Designing a nanobody against a Mycoplasma ribosomal-protein-alanine acetyltransferase

Target, ribosomal-protein-alanine acetyltransferase from an unclassified Mycoplasma: MIKEIAKEKVINIFNIDEIDSPFRKYFCYEEEDILGYFCIDIIYEKIELVNIFVKNEYRNRKIGTFMLKYLIDFARNNNIYNITLEVDENNIYAIKLYEKCGFIKKAIRKNYYNNSDGILMELII

Starting nanobody, numbered sequentially along the chain: QVQLVESGGGLVQAGGSLRLSCAASGITLNIFQAGWYRQAPGKERELVAGILLRYGATYYADSVKGRFTISRDNAKNTVYLQMNSLKPEDTAVYYCAALAHGEFPKLYWGQGTQVTVSS

The predicted pose of the binder on its target:
Amino acid sequence: MIKEIAKEKVINIFNIDEIDSPFRKYFCYEEEDILGYFCIDIIYEKIELVNIFVKNEYRNRKIGTFMLKYLIDFARNNNIYNITLEVDENNIYAIKLYEKCGFIKKAIRKNYYNNSDGILMELII
Amino acid sequence: QVQLVESGGGLVQAGGSLRLSCAASGITLNIFQAGWYRQAPGKERELVAGILLRYGATYYADSVKGRFTISRDNAKNTVYLQMNSLKPEDTAVYYCAALAHGEFPKLYWGQGTQVTVSS
Repeated sequence: MIKEIAKEKVINIFNIDEIDSPFRKYFCYEEEDILGYFCIDIIYEKIELVNIFVKNEYRNRKIGTFMLKYLIDFARNNNIYNITLEVDENNIYAIKLYEKCGFIKKAIRKNYYNNSDGILMELII
Repeated sequence: QVQLVESGGGLVQAGGSLRLSCAASGITLNIFQAGWYRQAPGKERELVAGILLRYGATYYADSVKGRFTISRDNAKNTVYLQMNSLKPEDTAVYYCAALAHGEFPKLYWGQGTQVTVSS
């Protein structure tokens, strides 16, 4: 089940780095435990997918796909024009997942991830 | 190697103004979420102001709204904090932060610059 959760719960479970944002919402994928999360910034009709993560031991269960489909449906239901994200050029699995969901590569961010480029991807709703 | 270097701190009387600068090297700051934090003695580090990655949306702690302004100059790879109507309670070390978004976020911090506001 995917549902909105408090930021503090995500930080406690996943120990993530962040800069606070009042535009940010956090969602989790939960069975008996929370197995993954994503967070977004919503600014008027635009969403940035800030982060998406699935615990390593649960990655072969399409949890990332479920979370992305939920986000896209959320965007449709909330008059969102587009979803954008940044992804490491070496994260081939995530890139393929995003492309299957209709995201298109839009730009390259040279050295965004220290030793690799970032790719800006966009889905227009 | 990524570096964030703050400058512009100092001693100022209450009611005065300062402009802090955060100059970045090793990253292009305008494609990162950026923010200013501060830490007063004996207190936890707190967000003062932030600026989002692509759309330039800015936001502020309630205690500084209307007095502080975050901005950036992409040509100089620099983020600013304009601080007006300073109060003694604004006394703190001010830190610049930058965050890469994505599955494995990376948070960068500067070393800090002291701001002291006297009565």

All structures and binding outcomes here are computed predictions, not measurements.

Step 1. What follows from changing the nanobody's threonine 58 to isoleucine, in CDR2?

Prediction: Affinity falls sharply, and the starting design remains the baseline. Thr58 only grazes the target's Phe23, and isoleucine makes no lasting contact. Elsewhere, binder Leu99 loses its packing against target Asp17. These small differences do not explain so large a drop.

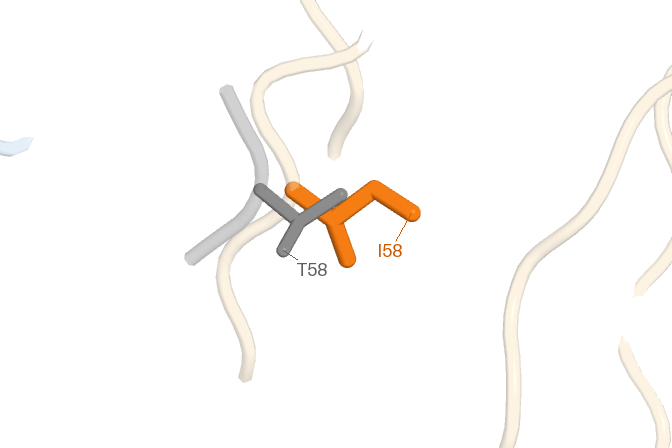
Threonine 58 to isoleucine, with no target residue near enough to draw; close-ups show the old side chain in gray, the new in orange and target residues in blue. Throughout, dashed lines are the polar contacts of just the one model drawn; a bond that most other predictions lack is treated as absent in the text.

Step 2. How does the baseline respond to changing glycine 35 to leucine, in CDR1?

Prediction: The calculation disfavors the replacement. Leucine packs against target Ile19, which glycine hardly reaches, and binder Arg54 gains packing with target Glu86. However, binder Tyr37 loses its hydrogen bond to the backbone of target Asp20, and binder Tyr59 stops packing on that residue. The added bulk may displace this target loop.

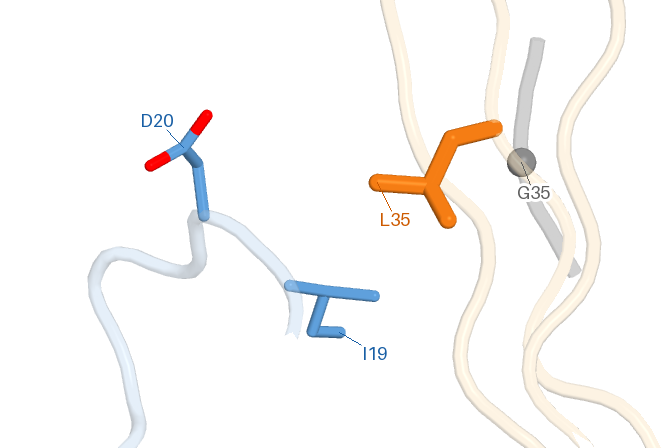
Glycine 35 to leucine, with target Ile19 and Asp20.

Step 3. What is the effect of changing glutamate 103 to glycine, in CDR3?

Prediction: Affinity rises, and this design becomes the baseline. Glu103 forms a salt bridge with target Arg59, hydrogen-bonds to Asn91, packs on Phe53 and bonds through its backbone to Asn51. Glycine merely brushes the target's Asn51, Glu86 and Tyr113. The lost contacts cannot account for the gain, though a more flexible loop or one less negative charge near target acids might.

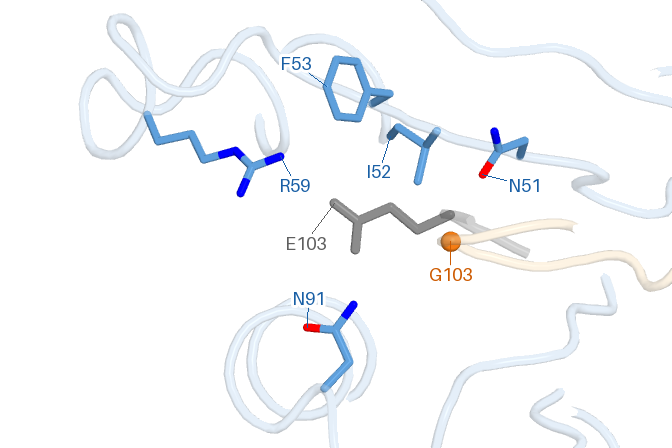
Glutamate 103 to glycine, with target Asn51, Phe53, Arg59 and Asn91.

Step 4. With Gly103 in place, what comes of changing arginine 54 to glutamine, in CDR2?

Prediction: The variant scores about level with the baseline, which stays. Arg54 packs against and hydrogen-bonds to target Thr84, but lies near the like charge of target Arg109. Glutamine makes only glancing contact with the target's Glu48 and Arg109. Relief from repulsion may offset the lost bond.

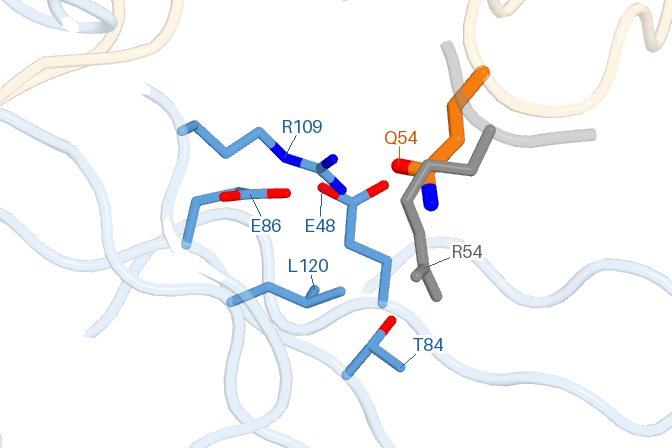
Arginine 54 to glutamine, with target Glu48, Thr84, Glu86 and Arg109.

Step 5. How does the design fare on changing tyrosine 59 to phenylalanine, in CDR2?

Prediction: It is a far poorer predicted binder. Both rings pack along the target loop from Asp20 to Phe23, but phenylalanine lacks the hydroxyl that bonds to the Asp20 backbone. Binder Leu99 also loses contact with target Asp17 and Glu18. One reading is that a ring lying against this loop needs a polar group to satisfy the backbone it covers.

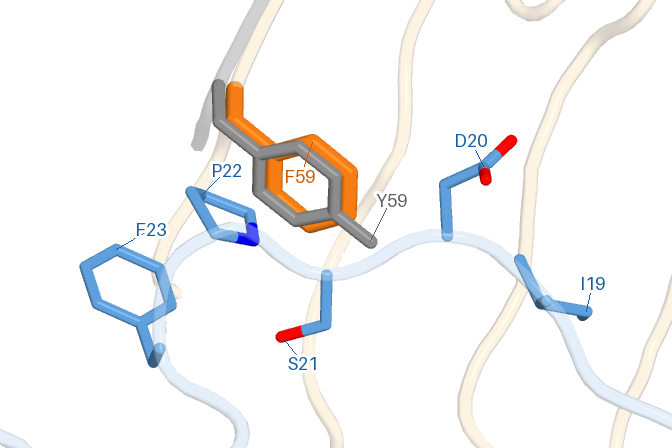
Tyrosine 59 to phenylalanine, with the target loop from Ile19 to Phe23.

Step 6. What results from changing glutamine 33 to isoleucine, in CDR1?

Prediction: The replacement is computed to be unfavorable. Gln33 packs on target Ile19 and hydrogen-bonds both to its backbone and to target Arg24, whereas isoleucine keeps only the packing. Binder Phe104 gains contact with target Ile16, but binder Leu52, Ala97 and Pro105 lose theirs with target Asp41, Ile19 and Asn51, respectively. The amide appears to help seat the surrounding interface.

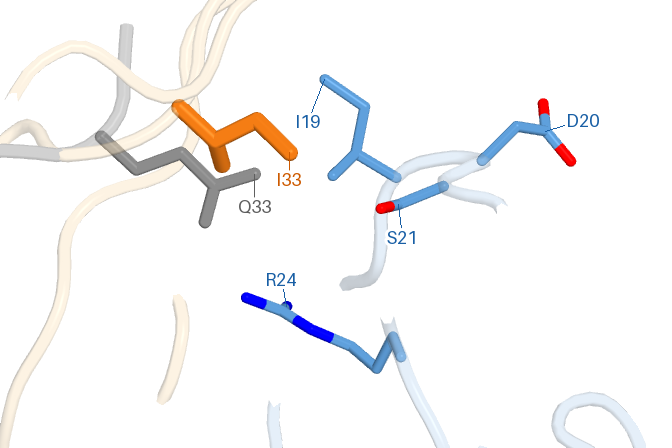
Glutamine 33 to isoleucine, with target Ile19, Asp20 and Arg24.

Step 7. What happens on changing glycine 35 to serine in CDR1, together with leucine 53 to glycine in CDR2?

Prediction: The pair scores far below the baseline. Serine loses glycine's faint contact with target Ile19, and position 53 has no stable target contact in either form. Binder Pro105 reaches target Ile16, but binder Ala97 parts from target Ile19, and binder Leu99 from Asp17 and Glu18. An indirect change in loop shape is plausible, though the loss cannot be assigned to either replacement.

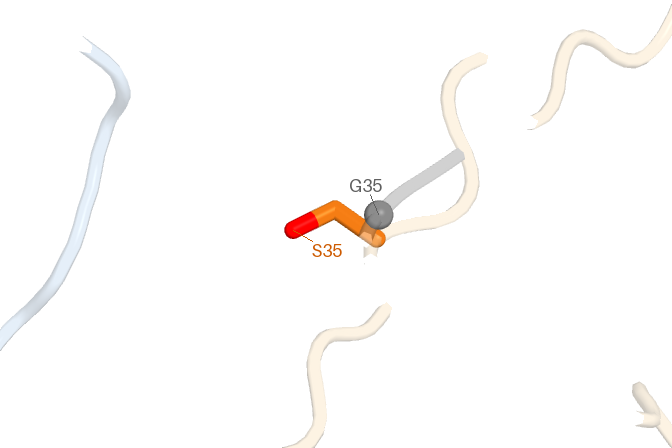
Glycine 35 to serine, with no target residue near enough to draw.

Step 8. Returning to CDR2, what does changing arginine 54 to tyrosine do?

Prediction: Affinity is essentially unchanged, and the baseline keeps arginine. Tyrosine retains the hydrogen bond to target Thr84, packs on target Lys46 and Glu48, and carries no charge to repel Arg109. Meanwhile binder Leu52 and Leu99 lose their respective contacts with target Asp41 and Asp17. With arginine, glutamine and tyrosine faring alike, the position looks tolerant.

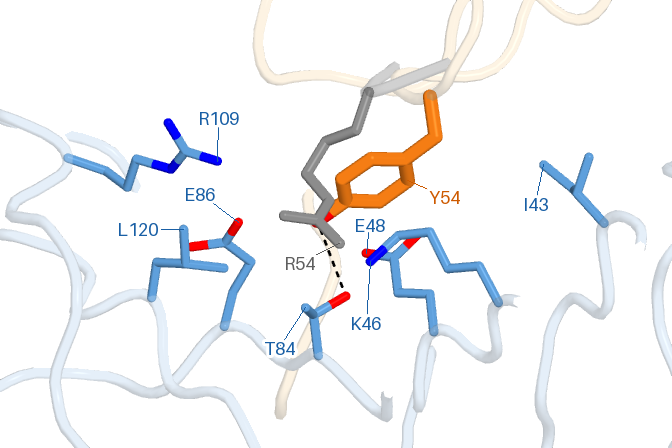
Arginine 54 to tyrosine, with target Lys46, Glu48, Thr84 and Arg109.

Step 9. What is the outcome of changing histidine 101 to arginine, in CDR3?

Prediction: The calculation favors it, and Arg101 joins Gly103 in the baseline. Histidine hydrogen-bonds to target Glu48, packs on Glu48 and Val50, and bonds through its backbone to Tyr112 and Tyr113. Arginine forms a salt bridge with Glu48, packs on Glu86 and Tyr112, and hydrogen-bonds to Tyr112. A long, positively charged side chain probably suits this acidic patch. Binder Phe104 also gains packing against the target's Ile16 and Tyr37.

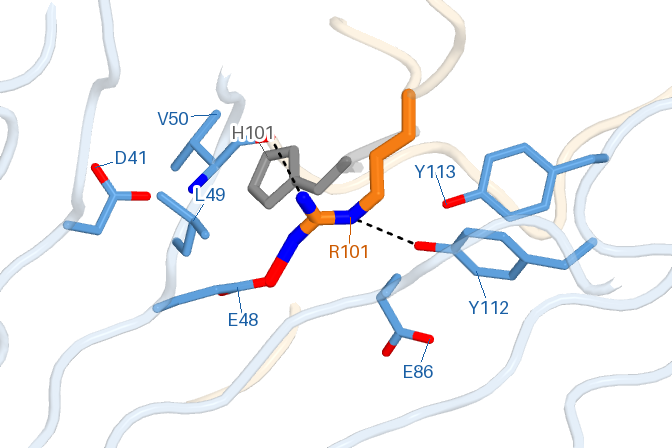
Histidine 101 to arginine, with target Glu48, Val50, Glu86, Tyr112 and Tyr113.

Step 10. How does changing phenylalanine 104 to leucine, in CDR3, compare with that baseline?

Prediction: The variant is a poorer predicted binder. Phenylalanine packs against the target's Ile16, Tyr37 and Phe53, and leucine keeps Ile16 and Phe53 but misses Tyr37. Leucine may fill this hydrophobic patch less well, which does not establish that the patch has to be filled.

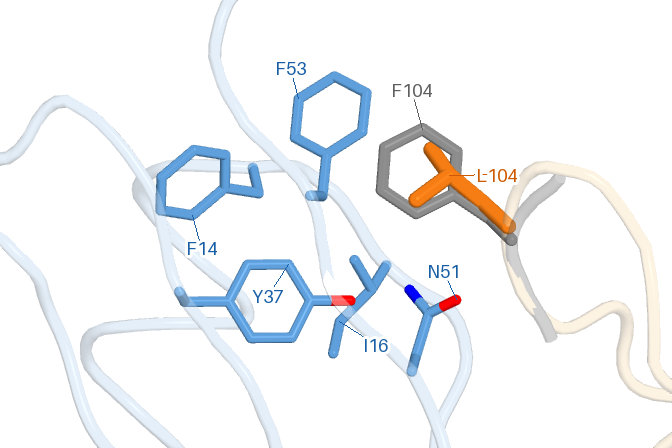
Phenylalanine 104 to leucine, with target Ile16, Tyr37 and Phe53.

Step 11. What comes of changing leucine 29 to asparagine in CDR1, along with phenylalanine 104 to proline in CDR3?

Prediction: Together they score above the baseline, and both are carried forward. Leu29 rests against target Asn111, while asparagine hydrogen-bonds to the backbone of target Lys110 and packs on Tyr112. Neighboring binder Asn30 gains a bond to the Tyr112 backbone. Proline gives up the hydrophobic patch and only skims target Asn51. Better polar pairing in CDR1 or a stiffer CDR3 could be responsible, since neither replacement is tested alone.

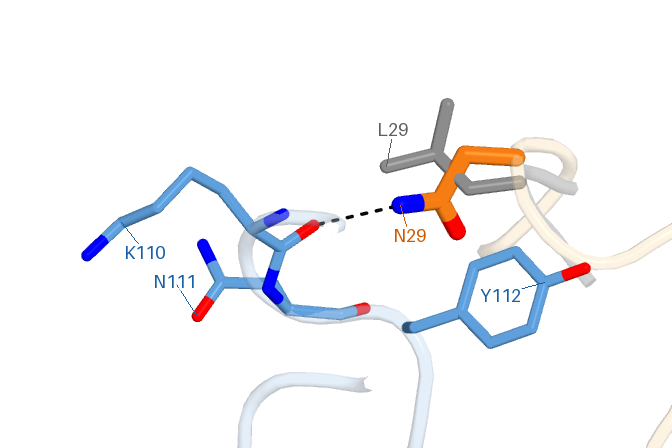
Leucine 29 to asparagine, with target Lys110, Asn111 and Tyr112.

Step 12. Where does changing phenylalanine 32 to aspartate, in CDR1, leave the design?

Prediction: Affinity falls steeply. Aspartate trades the ring's packing on target Val50 for a salt bridge with target Arg24. Binder Asn29, Asn30 and Gln33 lose their hydrogen bonds to the target backbone at Lys110, Tyr112 and Ile19, respectively. The ring seems to hold CDR1 in position, a role the new charge pair does not fill.

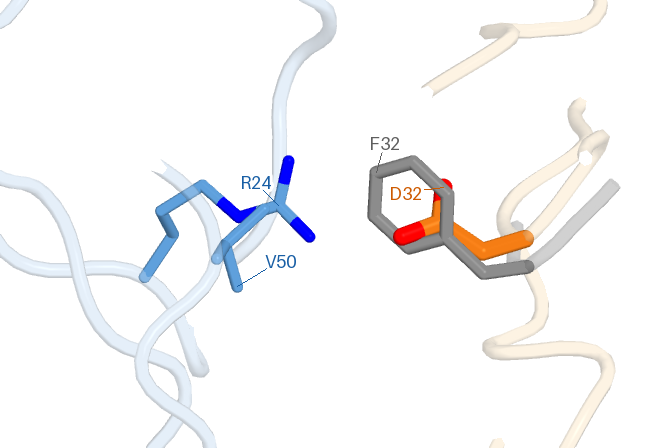
Phenylalanine 32 to aspartate, with target Arg24 and Val50.

Step 13. What follows from changing asparagine 30 to serine in CDR1, and proline 105 to asparagine in CDR3?

Prediction: The calculation is roughly neutral on the pair, so the baseline stands. Serine still packs on target Tyr112 but drops the bond to its backbone. Asn105 exchanges proline's packing on target Asn51 for light contact with Asp17, Val50 and Asn51. Binder Arg54 also loses a salt bridge with target Glu86. These contacts may be dispensable, or opposing effects may cancel.

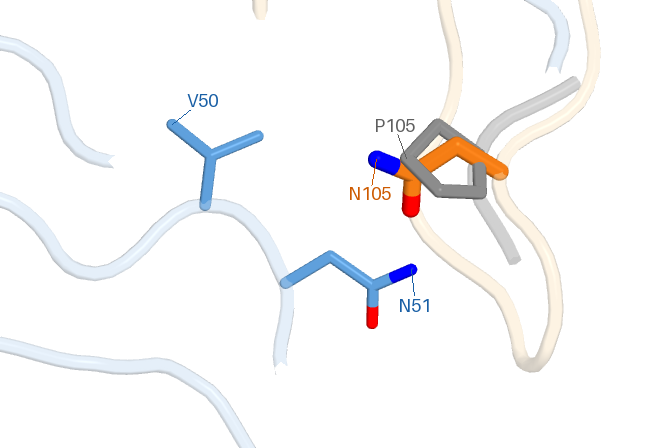
Proline 105 to asparagine, with target Val50 and Asn51.

Step 14. What is the effect of changing leucine 107 to tyrosine, in CDR3?

Prediction: The variant scores below the baseline. Both residues pack on target Asp17 and hydrogen-bond to it through their backbone, but only leucine also packs on target Ile19. Binder Gln33 loses its bond to the Ile19 backbone as well. The larger ring probably fits poorly beside Ile19.

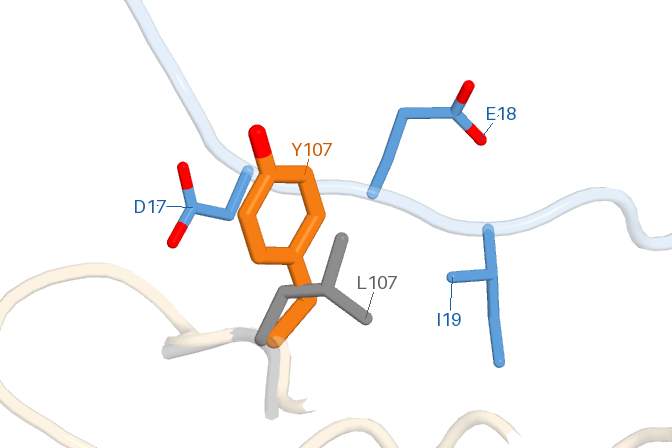
Leucine 107 to tyrosine, with target Asp17, Glu18 and Ile19.

Step 15. How does the baseline take to changing glutamine 33 to glutamate, in CDR1?

Prediction: This replacement is disfavored. Glutamate keeps the packing on target Ile19 and turns the hydrogen bond with Arg24 into a salt bridge, but loses glutamine's bonds to the backbone of Ile19 and Asp20. Binder Tyr59 also lets go of Asp20, and binder Ala97 of Ile19. Neither glutamate nor isoleucine has a side chain that normally donates hydrogen bonds, which may explain why both fall short.

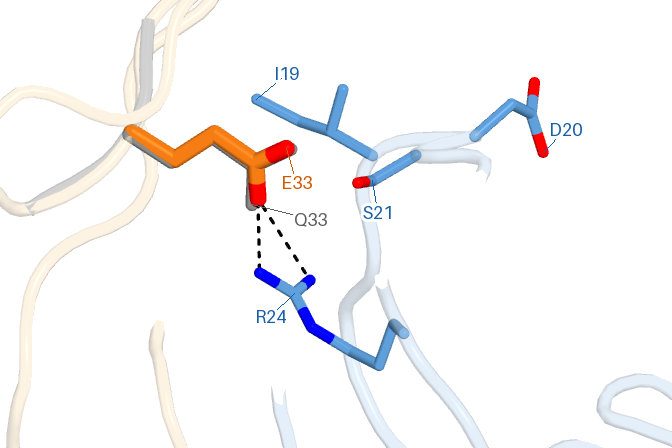
Glutamine 33 to glutamate, with target Ile19, Asp20 and Arg24.

Step 16. What results from changing isoleucine 27 to leucine in CDR1, together with tyrosine 59 to aspartate in CDR2?

Prediction: Affinity holds about steady, and the baseline is retained. Position 27 only skirts the target stretch from Asn111 to Asn114 with either residue. Aspartate keeps just the Pro22 contact from tyrosine's packing along the target loop. Binder Tyr37 and position 59 both lose their bonds to the target's Asp20 backbone, while binder Leu47 gains packing on Ile19. The contacts do not explain why this is tolerated when Phe59 is not. Leu27 may compensate, or a small polar residue may leave the backbone open to water.

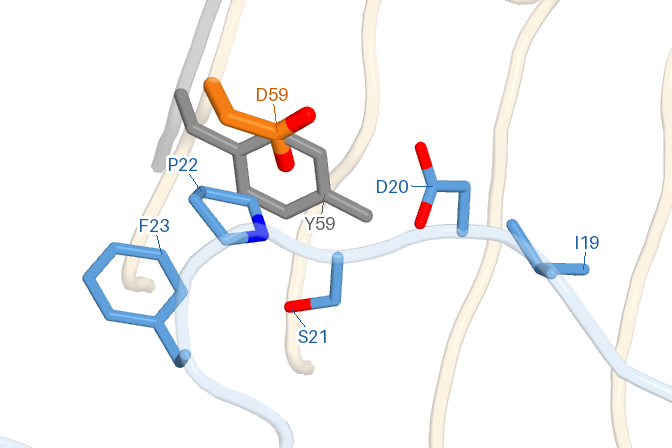
Tyrosine 59 to aspartate, with the target loop from Ile19 to Pro22 and Phe23.

The best design overall comes from step 11 and carries Asn29, Arg101, Gly103 and Pro104. It is a far better predicted binder than the starting nanobody, and its interface is modelled with confidence.

Its sequence: QVQLVESGGGLVQAGGSLRLSCAASGITNNIFQAGWYRQAPGKERELVAGILLRYGATYYADSVKGRFTISRDNAKNTVYLQMNSLKPEDTAVYYCAALARGGPPKLYWGQGTQVTVSS

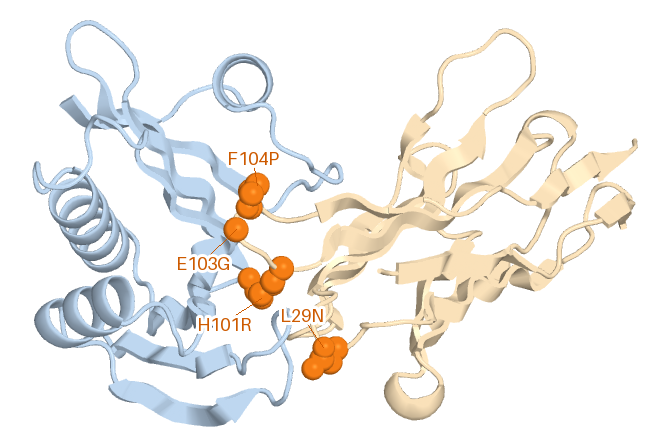
The whole final complex, with the target in pale blue, the binder in pale orange and side chains that differ from the start as orange spheres.

Against the target loop from Asp17 to Phe23, the predictions favor close packing combined with hydrogen bonds to the backbone. Binder Gln33, Tyr37 and Tyr59 supply those bonds, while Ala97, Leu99 and Leu107 pack around target Ile19. They favor an amide at 33, glycine at 35, leucine over tyrosine at 107, and tyrosine over phenylalanine at 59, although Asp59 is tolerated alongside Leu27.

Elsewhere they favor arginine at binder position 101, facing target Glu48 and Glu86, a ring at 32 against target Val50, and glycine at 103. Asn29, which bonds to the target's Lys110 backbone, is favored as a pair with Pro104. Position 54 accepts varied side chains able to form hydrogen bonds.

The calculations argue against acidic residues at binder positions 32 and 33, even though each pairs with target Arg24, and against Ile58, Leu104, and Ser35 combined with Gly53. On this target, a new salt bridge or packing contact tends to be computed as unfavorable when it costs hydrogen bonds to the target's backbone.